# Side-chain replacements in a minibinder for phosphinothricin N-acetyltransferase

The target is phosphinothricin N-acetyltransferase from *Bifidobacterium tsurumiense*, and the binder is a 93-residue miniprotein.

Target sequence: MISIERDCYGYVKYRVRTILGMATIRMAQDSDIQAITDIYNQAVSAGGSTADLQPRTIEQRLEWVHSHTPREQYPVMVMEENHQVVAFGSLSRFHPRSGYDGVVELSYYVDESARGHGIATEMVQWLLDEAKHRGHRMATALIFADNAGSIALMEHYGFSRFGLLPRACYDGSRFLDMSYWCKEL

Starting design: SPPKSVEVNPDAMDEAQKTLFHKIVMLFFARHADLHDELSRVPESDTAERARLRAQLDEVWDRMEYFLLELIEIVKSGDEAALAALRAELARQ

In silico complex, binder last:
């Protein structure tokens, strides 16, 4: 059971019952950019989950959000718990050439205070459902080969590895292998 | 505007019904998000433009609500012709 809601500020959202209580999933808005940037920069600082080596600015992340157009095909979504953004995820265009239309890249990031609560699983499930029902034909994910948590999640959702680029990304001290995953929708 | 809600059970839907459900939500969520971003850029002193955008937000919600309530009735009835008609109506949005 899902509730489609409009709050007193006019935001529309999903409200879903999870094992952790009620969660809200909605389109990212410009007002979410501080939370999105903070969550992303946690991943940058921790290493092992993003190719960015330096924290991103609010302006850089806002540009990244706005690059997800048209919004109906390439959404950026946030998950809230207790009126706090705890995760964000996206469907991004895999490649700008039109022959790749229908191939999307999934990405997702969970606030460190909310990890271990099944939020990444809910985000991936949501992104896959959205990709399928919006008519995309293939989902991809680009994951460092030593990111065991993300790899386990991709395997759980039936992704297959289609590539490995050895030593693709320098992290400040060593070169990391990048694994490439896909799932037909 | 006052809070509103529509209760939906996607587990009761077949695949065609789920596909339409998601198309409805993503289209109108995207339009809501665009209008909210636009509203955030309008000065508080421009009360006329803010009122116009808030009226558009209400209209987008009302249209989404219409499609969701029609789909809920189609799920109950199993009327495939009604589903096709609603899909066509959405495509004209």
């Amino acid at each position: 059971m899902i509730s489609i809601e409009r709050d007193c500020y006019g935001y529309v959202k999903y409200r879903v019952r999870t094992i952790l209580g009620m969660a809200t999933i909605r389109m990212a808005q410009d007002s979410d950019i501080q939370a999105i940037t903070d969550i992303y920069n946690q991943a940058v600082s921790a290493g092992g989950s993003t190719a960015d080596l330096q924290p991103r600015t609010i302006e850089q992340r806002l540009e990244w959000v706005h690059s997800h157009t048209p919004r109906e095909q390439y959404p950026v979504m946030v998950m809230e718990e207790n009126h706090q953004v705890v995760a964000f995820g996206s469907l991004s265009r895999f490649h700008p050439r039109s022959g790749y239309d229908g191939v999307v890249e999934l990405s997702y990031y969970v606030d460190e205070s909310a990890r271990g609560h099944g939020i990444a699983t809910e985000m991936v499930q949501w992104l896959l459902d959205e990709a399928k029902h919006r008519g995309h034909r293939m989902a991809t994910a680009l994951i460092f080969a030593d990111n065991a948590g993300s790899i386990a999640l991709m395997e759980h959702y039936g992704f297959s590895r289609f590539g490995l680029l050895p030593r693709a990304c320098y992290d400040g001290s060593r070169f990391l292998d990048m694994s490439y995953w896909c799932k037909e929708l | 505007s006052p809070p509103k809600s529509v209760e939906v059970n996607p587990d009761a839907m077949d695949e065609a019904q789920k596909t339409l459900f998601h198309k409805i939500v993503m289209l109108f969520f995207a339009r809501h998000a665009d209008l909210h971003d636009e509203l955030s850029r309008v000065p508080e002193s421009d009360t006329a433009e803010r009122a116009r955008l808030r009226a558009q937000l209400d209209e987008v919600w009302d249209r989404m609500e219409y499609f969701l309530l029609e789909l809920i009735e189609i799920v109950k009835s199993g009327d495939e012709a009604a589903l096709a008609a609603l899909r066509a109506e959405l495509a004209r949005q």

The site spans the target's N-terminal strands (Ile2 to Tyr14), the stretch from Met27 to Asp30, a loop bearing Arg71 and Glu72, and a helix bearing Glu130, His133 and Arg134. The binder pairs a short strand with the target's first strand and lays two helices alongside. All structures and binding outcomes here come from computation, and none has been measured. Each step modifies the current lead, the best design up to that point, and is compared with it.

## E15R/L57A

Binder Glu15, in the first helix, has no steady target contact, while Leu57, in the second, grazes target Arg6. The variant is predicted to bind more weakly and is set aside. It has no reliable modelled pose, and the charge reversal cannot be separated from the loss of hydrophobic bulk.

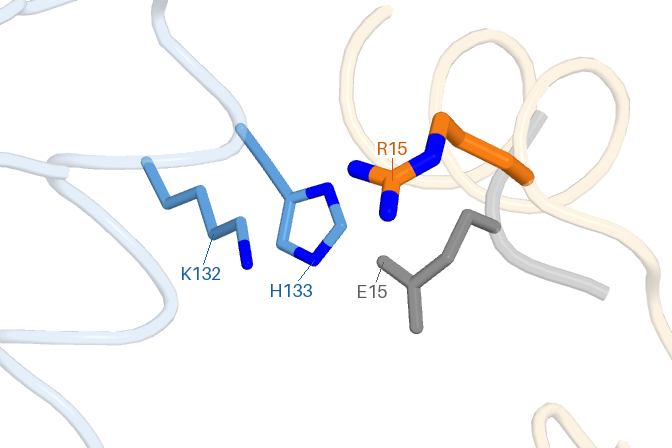
E15R near target Lys132 and His133, with the old side chain gray, the new one orange and target residues blue. In every panel, a dashed line is a polar contact in that particular model; the description keeps to bonds found in a majority of the models.

## A30D

Ala30, in the binder's first helix, packs against target Arg71 and Glu72. With aspartate, predicted binding is weaker and the binder cannot be placed with confidence. A carboxylate might pair with Arg71, but crowding or repulsion from Glu72 may outweigh that benefit.

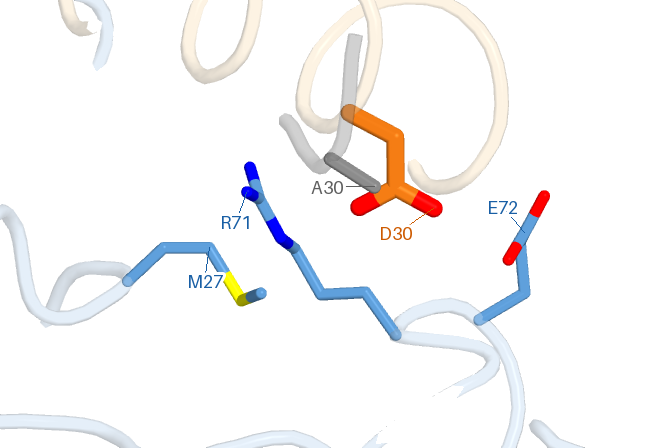
A30D with target Met27, Arg71 and Glu72.

## F21Q

Phe21, also in the first helix, rests on target Ile4. The glutamine variant is predicted to bind more weakly. No dependable pose emerges, but a polar amide is plausibly a poor substitute for a ring in these hydrophobic surroundings.

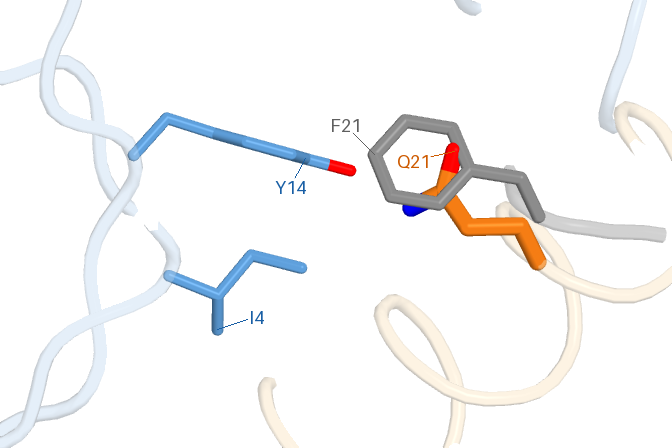
F21Q with target Ile4 and Tyr14.

## L68F

Binder Leu68 reaches target Ile4 from the second helix. Phenylalanine weakens predicted binding and leaves the pose uncertain. Both residues are hydrophobic, so the larger, rigid ring may simply not fit.

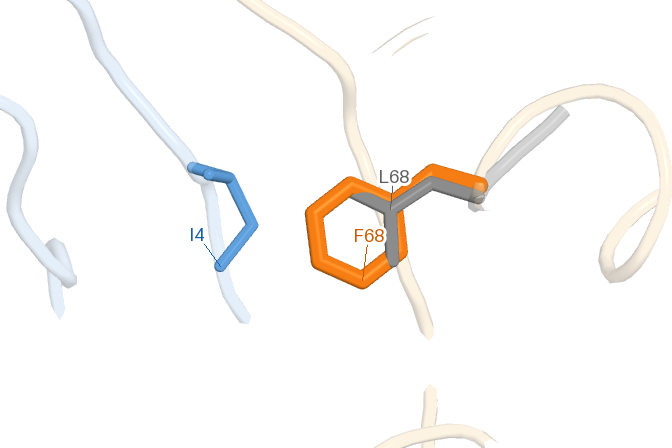
L68F with target Ile4.

## K23Q

Lys23, in the binder's first helix, only brushes target His133. The replacement is predicted to bind about as tightly, so the starting design remains the current lead. Gln23 makes the same marginal contact, suggesting that the charge here matters little.

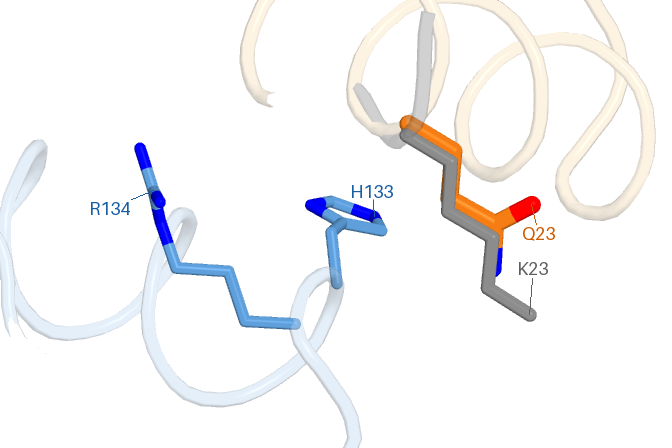
K23Q with target His133 and Arg134.

## H32N

His32, in the binder's first helix, packs against target Val12. This variant is predicted to bind much more tightly and becomes the current lead.

Asn32 keeps the Val12 contact and adds a hydrogen bond to the backbone of target Gly10. Elsewhere, binder Lys4 now packs on target Arg6, while binder His36 loses its hydrogen bond to the target's Tyr9 backbone. The compact amide probably meets the exposed strand backbone at a better distance and angle than the imidazole does.

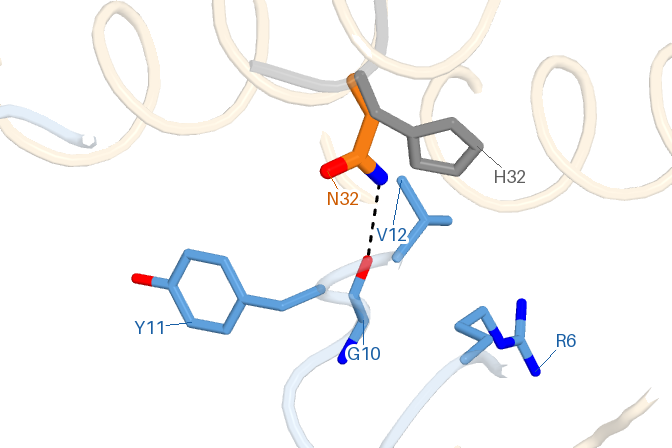
H32N with target Arg6, Gly10, Tyr11 and Val12.

## F29I

Phe29, in the binder's first helix, lies across target Ile4, Val12, Lys13, Tyr14 and Met27. Isoleucine is predicted to bind more weakly. It retains Val12, Tyr14 and Met27 but misses Ile4 and Lys13, and binder Asp37 stops packing on target Asp30. This broad patch seems to need the reach of a large nonpolar ring.

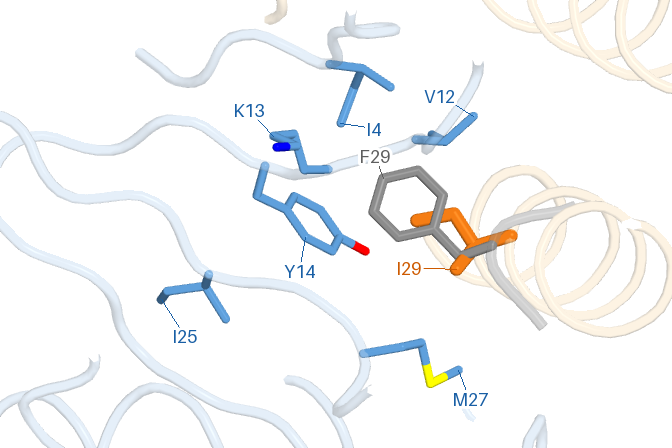
F29I with target Ile4, Val12, Lys13, Tyr14 and Met27.

## A30D with Asn32 present

Binder Ala30, still against target Arg71 and Glu72, is again replaced by aspartate. The result is predicted to bind much more weakly than the current lead. The pose is once more unresolved, so Asn32 does not appear to offset the cost of a larger, acidic residue here.

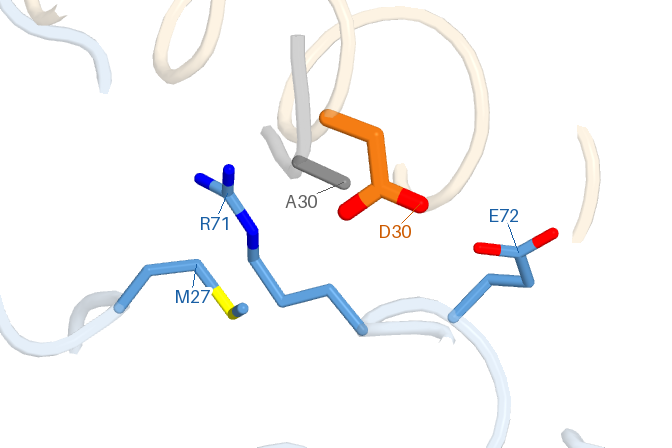
A30D with target Met27, Arg71 and Glu72.

## R41L

Binder Arg41, in the first helix, forms a salt bridge with target Asp30 in the starting design but hardly reaches it in the current lead. Predicted binding is essentially unchanged with leucine, which is not carried forward. Leu41 has no steady target contact, implying that this ion pair is dispensable.

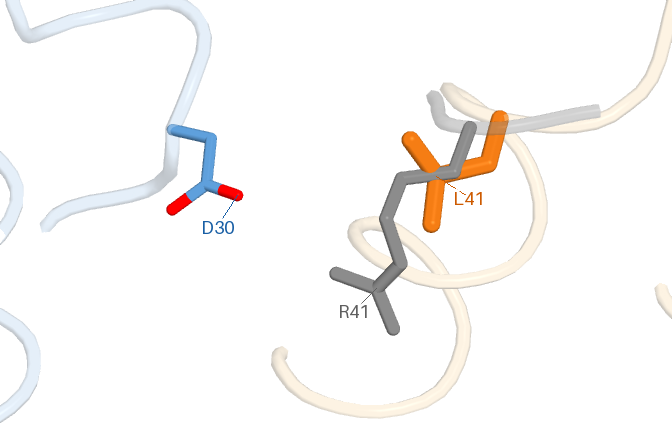
R41L with target Asp30.

## N32R/A33P

Binder Asn32 hydrogen-bonds to the target's Gly10 backbone and packs on Val12, while its neighbor Ala33 sits against target Met27 and Arg71. Together, the replacements are predicted to bind far more weakly, with no credible pose. Arginine may be too long for the space, and proline may distort the helix. Either could be responsible.

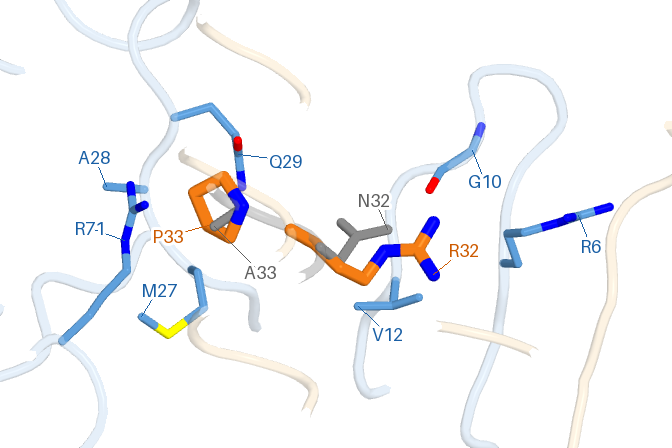
N32R/A33P laid onto the earlier design's pose, with target Gly10, Val12, Met27 and Arg71.

## N9T/A30E

Asn9, in the loop after the binder's strand, touches target Met1, and Ala30 packs on target Arg71 and Glu72. Much weaker binding is predicted, and the binder's placement is uncertain. Glu30 is the likelier cause, given the results with aspartate there, but Thr9 is not tested alone.

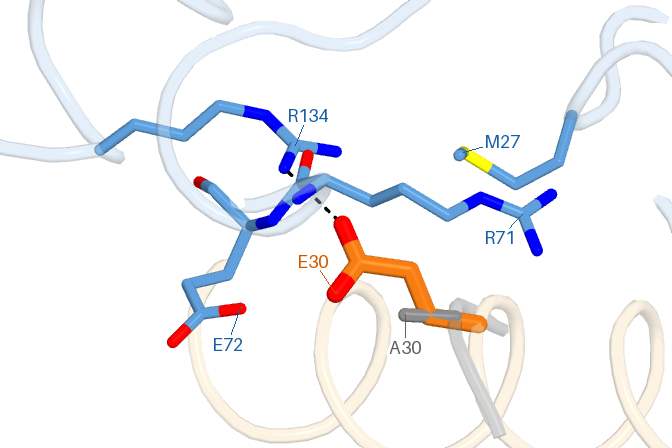
A30E with target Met27, Arg71, Glu72 and Arg134.

## M26F

Met26, in the binder's first helix, packs against target His133 and Arg134 in the current lead. The phenylalanine variant is predicted to bind more tightly and takes over as the current lead.

Phe26 keeps both contacts and also reaches target Glu130, although binder Phe21 loses its contact with target Ile4. A flat ring probably covers this helical surface better than flexible methionine, and aromatic faces generally pair well with histidine and arginine.

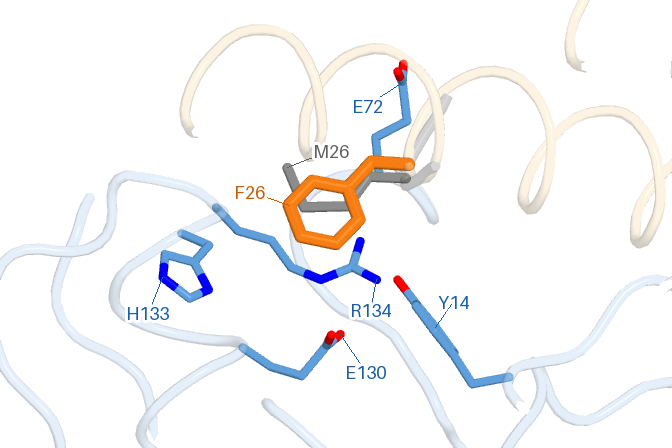
M26F with target Glu130, His133 and Arg134.

## H22R/D37P

Both positions lie in the binder's first helix. His22 packs on and hydrogen-bonds to target His133. Asp37 forms a salt bridge with target Arg71, and it packs on target Asp30 and hydrogen-bonds to its backbone despite their like charges.

The variant is predicted to bind much more weakly and has no trustworthy pose. Proline cannot form the salt bridge and may disrupt the helix, while arginine may fit poorly against His133. Their separate effects are unknown.

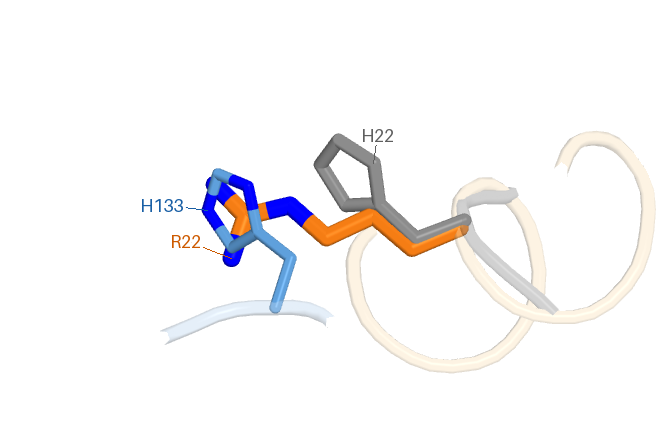
H22R laid onto the earlier design's pose, with target His133.

## H22D/F29H

Binder His22 hydrogen-bonds to target His133, and Phe29 covers the target patch around Ile4, Val12, Tyr14 and Met27. Replacing both gives far weaker predicted binding.

Asp22 still touches His133 but loses the hydrogen bond. His29 hydrogen-bonds to the target backbone at Val12 and Met27 and packs on Val12, Tyr14, Arg26 and Met27. Like Ile29, it misses Ile4 and Lys13. The new polar contacts evidently do not make up for what is lost, though neither replacement can be blamed alone.

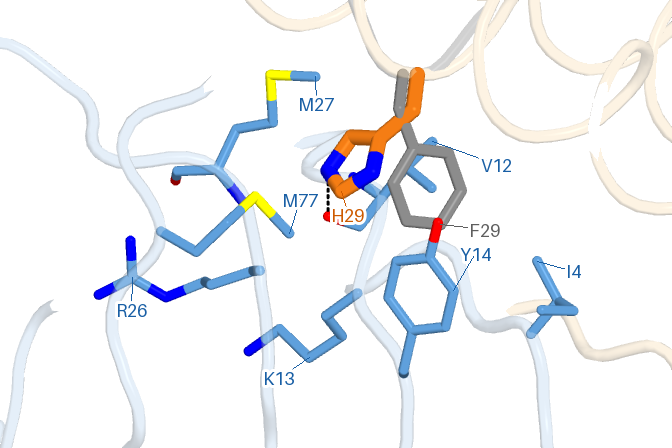
H22D/F29H, showing F29H with target Ile4, Val12, Lys13, Tyr14, Arg26 and Met27.

## N9D/L57I

Binder Asn9 touches target Met1, and Leu57 makes only glancing contact with target Gly10 in the current lead. This pair is predicted to bind more tightly, and both replacements are kept.

Asp9 maintains the Met1 contact, while Ile57 now packs against Gly10. The branched side chain may fit better over glycine's exposed backbone. The contacts reveal no benefit from Asp9, but the gain cannot be assigned to either replacement.

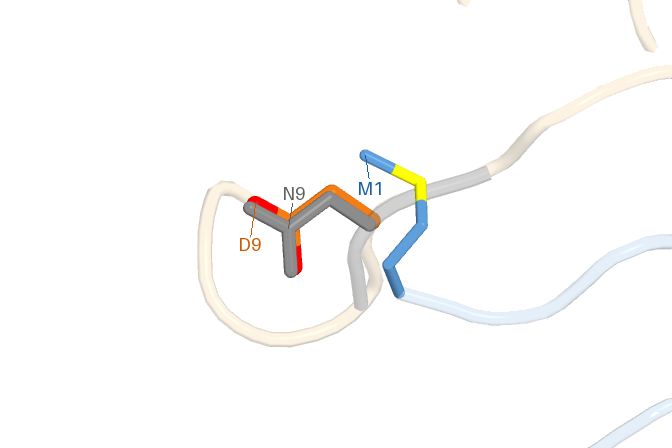
N9D with target Met1.

## The resulting design

The best design overall carries N9D/M26F/H32N/L57I. It has a confidently modelled interface and is predicted to bind much more tightly than the starting design.

Final design: SPPKSVEVDPDAMDEAQKTLFHKIVFLFFARNADLHDELSRVPESDTAERARLRAQIDEVWDRMEYFLLELIEIVKSGDEAALAALRAELARQ

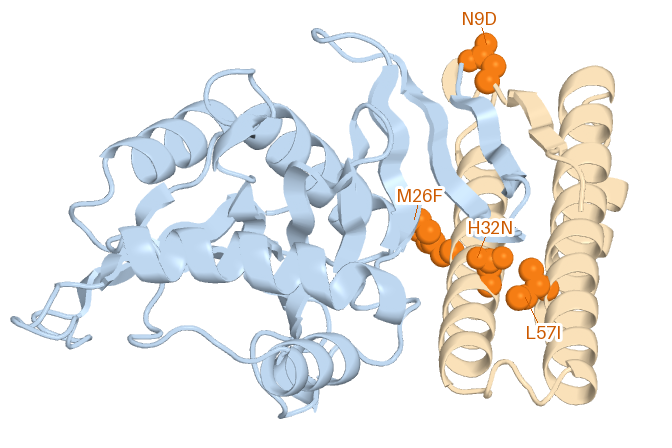
The final complex, with the target pale blue, the binder pale orange and side chains that differ from the start as orange spheres.

## What the target wants from a binder

The modelled interface rests on backbone pairing of binder Lys4, Val6 and Val8 with target Arg6, Ile4 and Ile2. Beside it, binder Phe29, Trp61, Met64 and Leu68 cover the hydrophobic patch around target Ile4 and Val12. Binder Asp34 and Asp37 pair with target Arg71, and Asp58 with target Arg6. Of these binder positions, only 29 and 68 are tested individually.

The predictions favor phenylalanine at binder position 29 for the hydrophobic patch and at 26 for the target helix. At 32 they favor a short amide that can hydrogen-bond to the target backbone near Gly10. They also support keeping alanine at 30, phenylalanine at 21 and leucine at 68. Asp9 and Ile57 are favored as a pair, and the case for His22 rests on double replacements. Positions 23 and 41 tolerate the replacements tried.

The predictions argue against acidic residues at binder position 30, smaller or more polar side chains at 29, a polar residue at 21 and extra bulk at 68. Proline in the first helix also looks unfavorable, although it appears only alongside other replacements.